The target is the rhodanese domain of tyrosine-protein phosphatase 3 from Saccharomyces cerevisiae. The site covers an exposed strand and the helices and loops around it, and the binder was an 85-residue minibinder.

Target sequence: PDEKVLLLDVRPFTEHAKSIITNSIHVCLPSTLLRRKNFTFSKLLDNLTPSEQSVLKSKLAIDNLRIIIYDSTANQTESSVSLPCYGIASKLIEFDTNVKKTVSILMCGFPQFKILFPDHIN

Starting binder: MKKLIKKLKRIEKKIEKILKLIRKLSKKPIKPNFLAGAEIGGSKPKNPGVPTVPFEEYLKLPESKRIEFKKLSQEYAKTMAEIYQ

In silico complex, binder last:
Amino acid sequence: PDEKVLLLDVRPFTEHAKSIITNSIHVCLPSTLLRRKNFTFSKLLDNLTPSEQSVLKSKLAIDNLRIIIYDSTANQTESSVSLPCYGIASKLIEFDTNVKKTVSILMCGFPQFKILFPDHIN
Amino acid sequence: MKKLIKKLKRIEKKIEKILKLIRKLSKKPIKPNFLAGAEIGGSKPKNPGVPTVPFEEYLKLPESKRIEFKKLSQEYAKTMAEIYQ
């Protein structure tokens, strides 16, 4: 059976509004909240619009879901994983054990993906 | 063109070695960790896609291997651009 892909864009809203990988859902937090362990993914969901919350919850319930998280940081981070990617991925894995093993990071970043796959950029 | 394709294959093999190490840590079979265009919009891309890495297992790697994987993934994407653009 085919895997379903859920793309999570963790870049700031201004970058998300400019262009996204096709079908991306925006999930963004300020750096201060990303670092706080007690700020859970559930609290993040509560801050989404009802429409965004409904869409994300329904997609997270899909069997065989592959979740891929990306940001704008290509070739420019001193760490192996950027703070936005690490923070959102960590919170998501703690929130939903069913998707815990399906969360992946797009290591090339949005800029390199856009160059390679312009037909998949909105 | 032949030289770039050989370079891409060498990078891919290095990426797969790191993915096999992740598999040993997880005790699960390795699945493809490339994101292809068809998976995004249902279209069939002309190229094999770009690497992704399972987050939970990636964190179990030593930092040096995590940095190596990131470099290889970015180099793979650059080489893909040279081949398929």

In the starting model, the binder's second strand paired with the target's strand at I105, its second helix lay against target Y86 and I93, and its third helix ran past target S80, M107 and L116. All structures were computer-generated, and every binding effect was predicted from them rather than measured. Each variant was built on the running best, initially the starting binder, and compared with it.

Grafting N to L at position 47 onto the running best greatly loosened its predicted grip on the target. Binder N47 sat in a loop against target F117, and with leucine the model could not place the binder reliably. Leucine would ordinarily suit an aromatic neighbour, so asparagine may have mattered for the loop's shape.

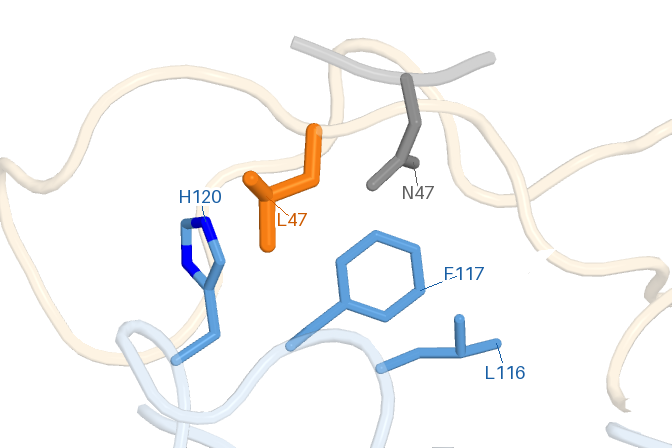
N to L at position 47, laid onto the earlier pose near target L116, F117 and H120, with the old side chain gray, the new one orange and target residues blue. Throughout, dashed lines are the polar contacts of just the one model drawn; the discussion ignores those that don't recur across predictions.

The K to E change at position 70 hurt predicted binding. In the third helix, K70 had hydrogen-bonded to the backbone of target S79 and rested against target S80 and M107. Glutamate kept that packing but traded the bond for a backbone hydrogen bond with target N75, while binder Y58 and E63 lost their bonds to target S80. The charge reversal seems to have unsettled the polar network along this target loop.

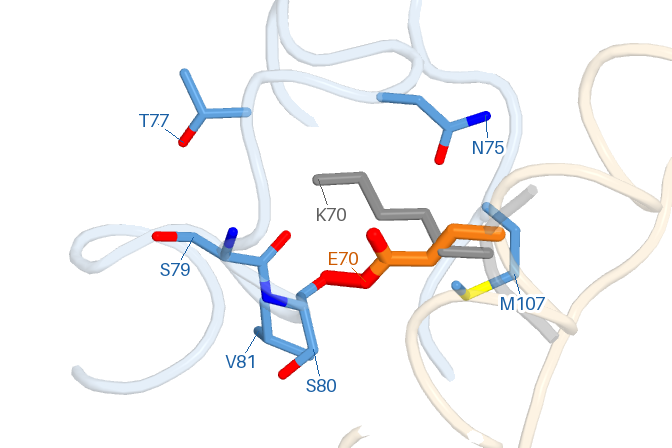
K to E at position 70, with target N75, S79, S80 and M107.

Per the model, V to D at position 50 probably impaired recognition of the target severely. V50, in the second strand, had nestled against target C108, F113 and F117, and the aspartate variant had no dependable docking arrangement. Burying a carboxylate among nonpolar side chains strips away its water without offering a partner, which likely explains the loss.

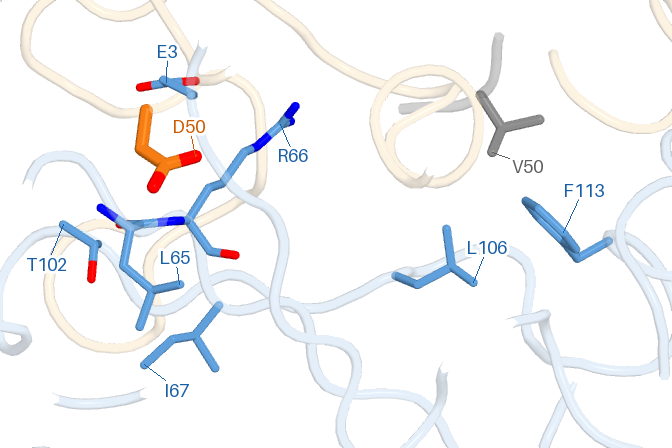
V to D at position 50, laid onto the earlier pose, with target residues including R66, L106 and F113.

Predicted binding after E to Q at position 56 improved, and this variant became the running best. E56, in the second helix, had formed a salt bridge with target K100, whereas glutamine leaned on target I93. Binder P51 also gained a main-chain hydrogen bond with target M107, though binder Q85 lost its bond to target L116. A neutral side chain may sit more comfortably beside isoleucine, and the longer strand pairing may have contributed.

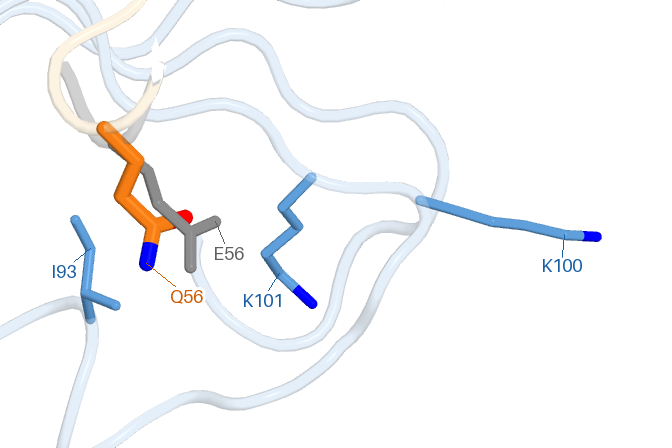
E to Q at position 56, with target I93, K100 and K101.

Grafting I to W at position 67 onto the running best left its modelled grip about the same, so isoleucine stayed. From the third helix, I67 had touched only target S80, while tryptophan spread across target T77 through S80. Binder Y58 stopped packing against target S80, so the larger ring may partly have replaced an existing contact.

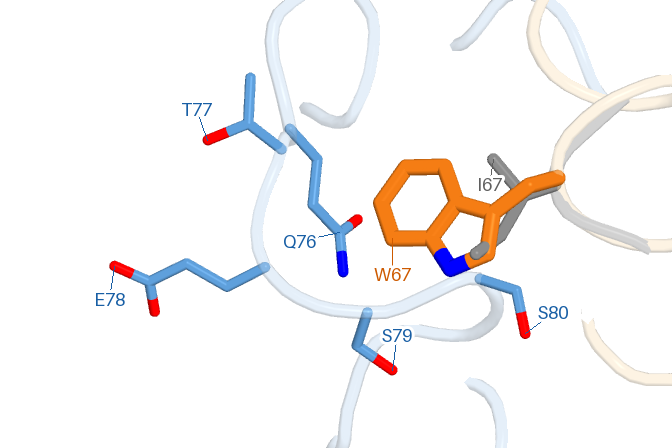
I to W at position 67, with target Q76 through S80.

The V to K change at position 53 badly hurt predicted binding. V53 had paired its backbone with target I105 and laid its side chain against target M107. With lysine, no trustworthy complex emerged. Valine favors strands, and a long, charged replacement plausibly disturbed both the pairing and the nonpolar contact.

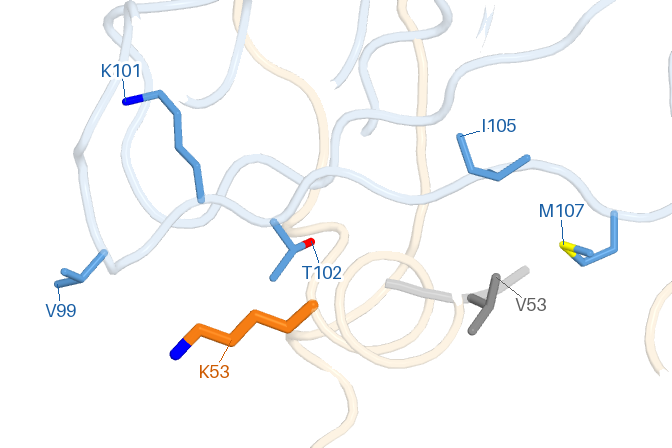
V to K at position 53, laid onto the earlier pose, with target residues including K101, I105 and M107.

Per the model, R to V at position 66 probably impaired recognition by a wide margin. The binder's R66, in the third helix, had lain against target S80, and the valine variant could not be docked with confidence. That contact alone hardly explains so large an effect, although valine's short reach and poor fit in helices could both have played a part.

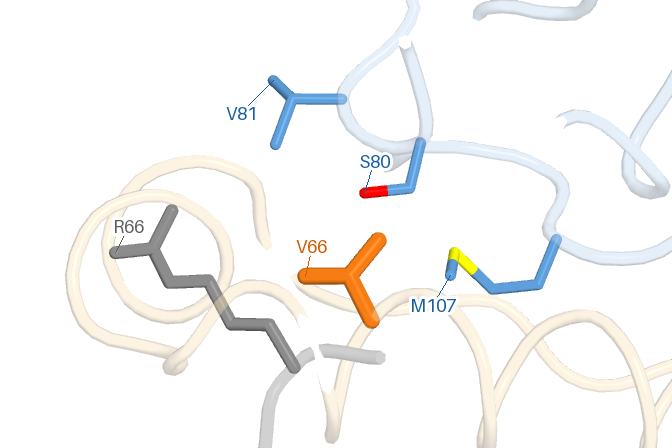
R to V at binder position 66, with target S80, V81 and M107.

Computed binding after N to Q at position 33 improved, and the substitution was carried forward alongside Q56. N33, in the first strand, had only grazed target R66, while glutamine hydrogen-bonded to target S104. Binder T52 also picked up target I105, as binder V50 let go of target F117. The extra methylene presumably gave the same amide group enough reach to find a partner.

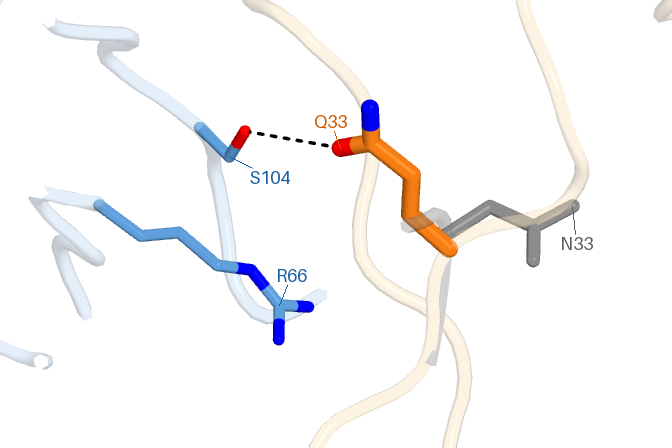
N to Q at position 33, with target R66 and S104.

Putting P to L at position 51 into the running best loosened its predicted grip. Leucine kept this second-strand position's main-chain bond with target M107 and added packing against it. Farther off, however, binder F34 and G37 lost backbone hydrogen bonds to target R66 and H120, respectively, and binder L35 left target L106. A few new contacts elsewhere evidently did not compensate. Proline's rigid ring may help hold these segments in place.

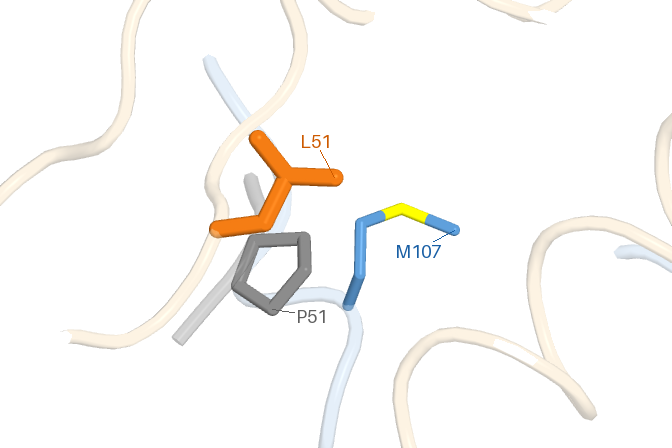
P to L at position 51, with target M107.

The M to V change at position 80 helped predicted binding and joined Q33 and Q56 in the running best. Both side chains, late in the third helix, touched target L116. The gains appeared elsewhere, with binder A36 and P45 reaching target F117 and binder V50 reaching target L106. The smaller residue may have let the binder settle closer to this hydrophobic patch.

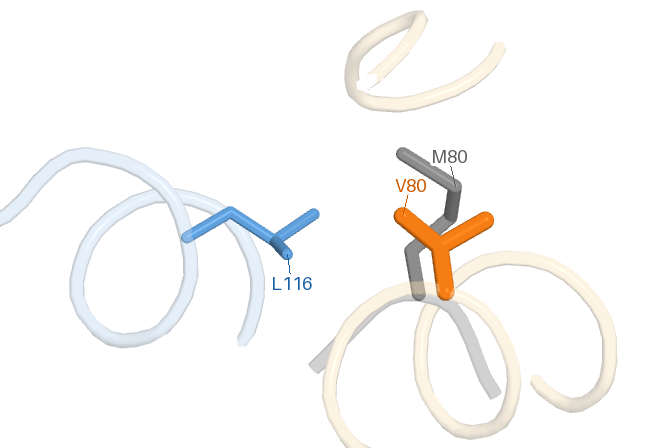
M to V at position 80, with target L116.

Per the model, K to E at position 78 probably impaired recognition. This third-helix position was peripheral, with lysine skimming target Q112 and glutamate skimming target Q112 and L116. Binder Q74 gained contact with target Q112, and binder P45 lost target F117. These small shifts do not clearly explain the result.

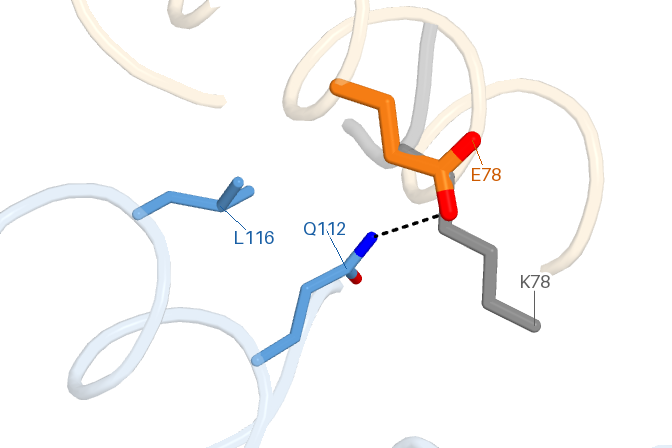
K to E at position 78, with target Q112 and L116.

Predicted binding after E to M at position 39 remained comparable, and glutamate was retained. E39, in a binder loop, had formed a salt bridge with target R66, whereas methionine merely brushed target E3 and V5. The bridge apparently contributed little overall, as is common for ion pairs that compete with water.

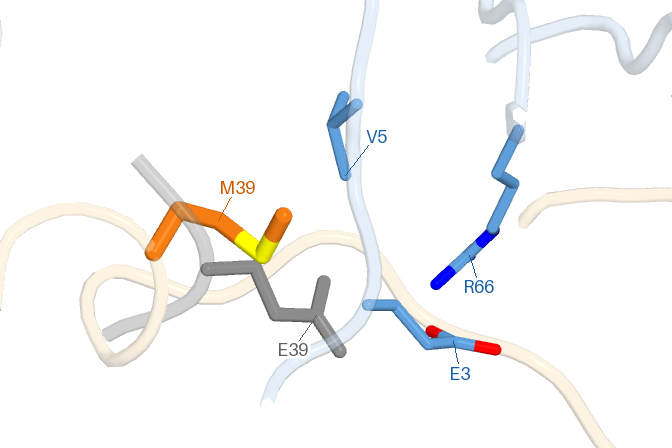
E to M at position 39, with target E3, V5 and R66.

Grafting T to I at position 52 onto the running best weakened its modelled hold. In the second strand, T52 had hydrogen-bonded to target R66 while fitting against target I68, I105 and L106. Isoleucine kept the packing and added target S104, but had no hydroxyl for the bond. Binder A36 and P45 also came away from target F117. Threonine probably suits this spot because it serves polar and nonpolar neighbours at once.

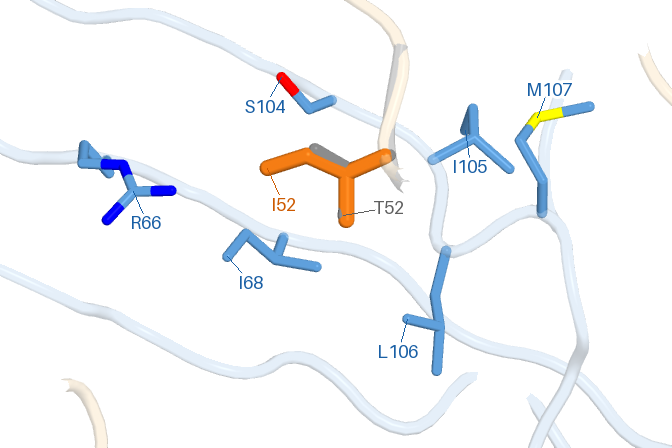
T to I at position 52, with target R66, I68 and S104 through M107.

The F to Y change at position 55 hurt computed binding. From the second helix, F55 had occupied a pocket lined by target Y86, A89, I93, V103 and I105. Tyrosine kept the main-chain bond with target V103, bonded to the backbone of target S82 and touched target C85, but gave up packing against target A89, I93 and V103. Satisfying the hydroxyl seems to have drawn the ring out of its hydrophobic seat.

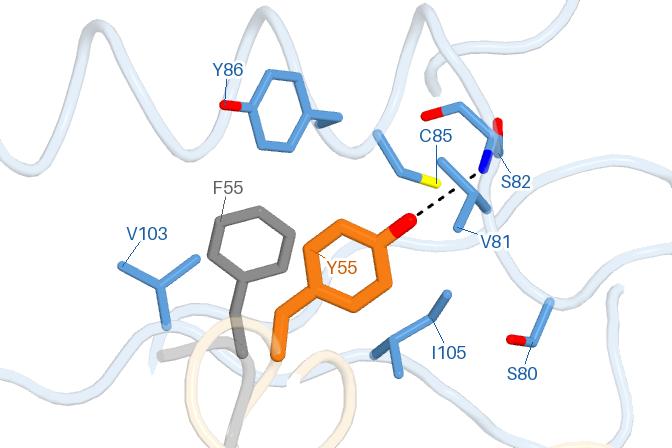
F to Y at position 55, with target S82, C85, Y86, V103 and I105.

According to the model, P to I at position 51 probably impaired recognition greatly. The main-chain bond with target M107 survived, but the packing that proline made against it in the running best did not. Binder F34 lost its bond to target R66, and binder L35 lost target L106 and F113. As with leucine, removing the ring appeared to dislodge the binder's first strand.

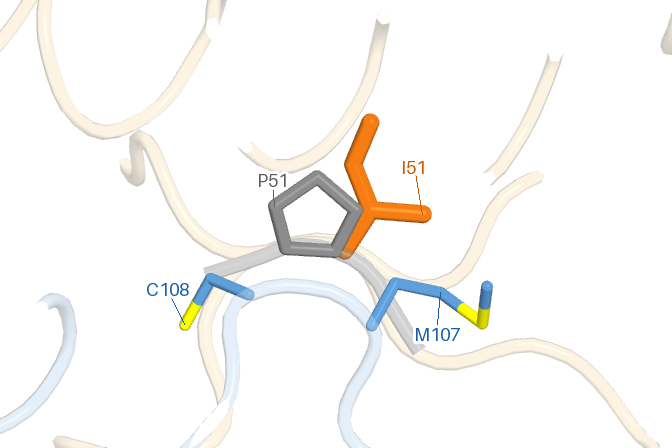
P to I at position 51, with target M107 and C108.

Predicted binding after P to Y at position 51 deteriorated sharply. Tyrosine made no consistent contact with the target, so both the bond and the packing with target M107 were gone. The binder shifted, its A36 leaving target F117 and its I40 leaving target L7 and T22. All three replacements were larger and more flexible than proline, suggesting that this position needs its compact, constrained shape.

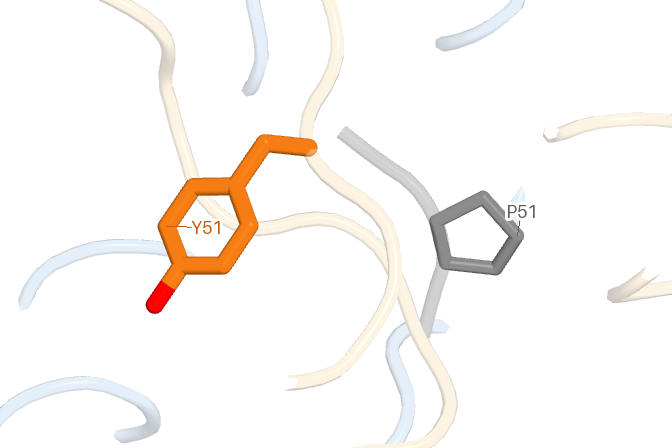
P to Y at position 51, with the old binder laid onto the new pose and no target residue close enough to be drawn.

The best design overall combined N to Q at position 33, E to Q at position 56 and M to V at position 80. It was predicted to bind far better than the starting binder, and its interface was modelled with confidence.

Final binder: MKKLIKKLKRIEKKIEKILKLIRKLSKKPIKPQFLAGAEIGGSKPKNPGVPTVPFQEYLKLPESKRIEFKKLSQEYAKTVAEIYQ

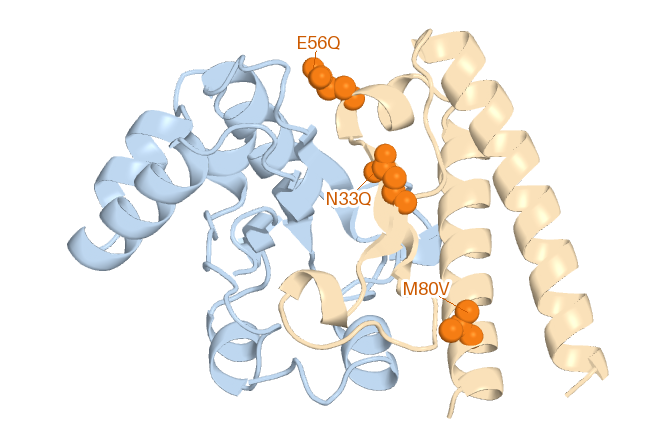
The final complex, with the target pale blue, the binder pale orange and the side chains that differ from the start as orange spheres.

For this target, the predictions favored a binder strand paired with the backbone of target I105 and M107 and carrying compact side chains. That meant nonpolar valines at binder positions 50 and 53, proline at 51, and threonine at 52 to bond with target R66. Beside the strand, they favored phenylalanine at 55 for the hydrophobic pocket and neutral glutamine at 56. Small, nonpolar valine at 80 suited target L116, and glutamine was preferred at 33, although its bond to target S104 did not persist in the final model. Binder Y58, E63, R66 and K70 held the target loop around S80 through hydrogen bonds, while binder N47 lay against target F117.

The predictions argued against charges at binder positions 50 and 53, bulkier residues at 51, isoleucine at 52, tyrosine at 55, leucine at 47, valine at 66 and glutamate in place of lysine at 70 or 78. Neither a larger contact surface at 67 nor the salt bridges at 39 and 56 brought a computed advantage, so a substitution is best judged by what happens across the whole interface.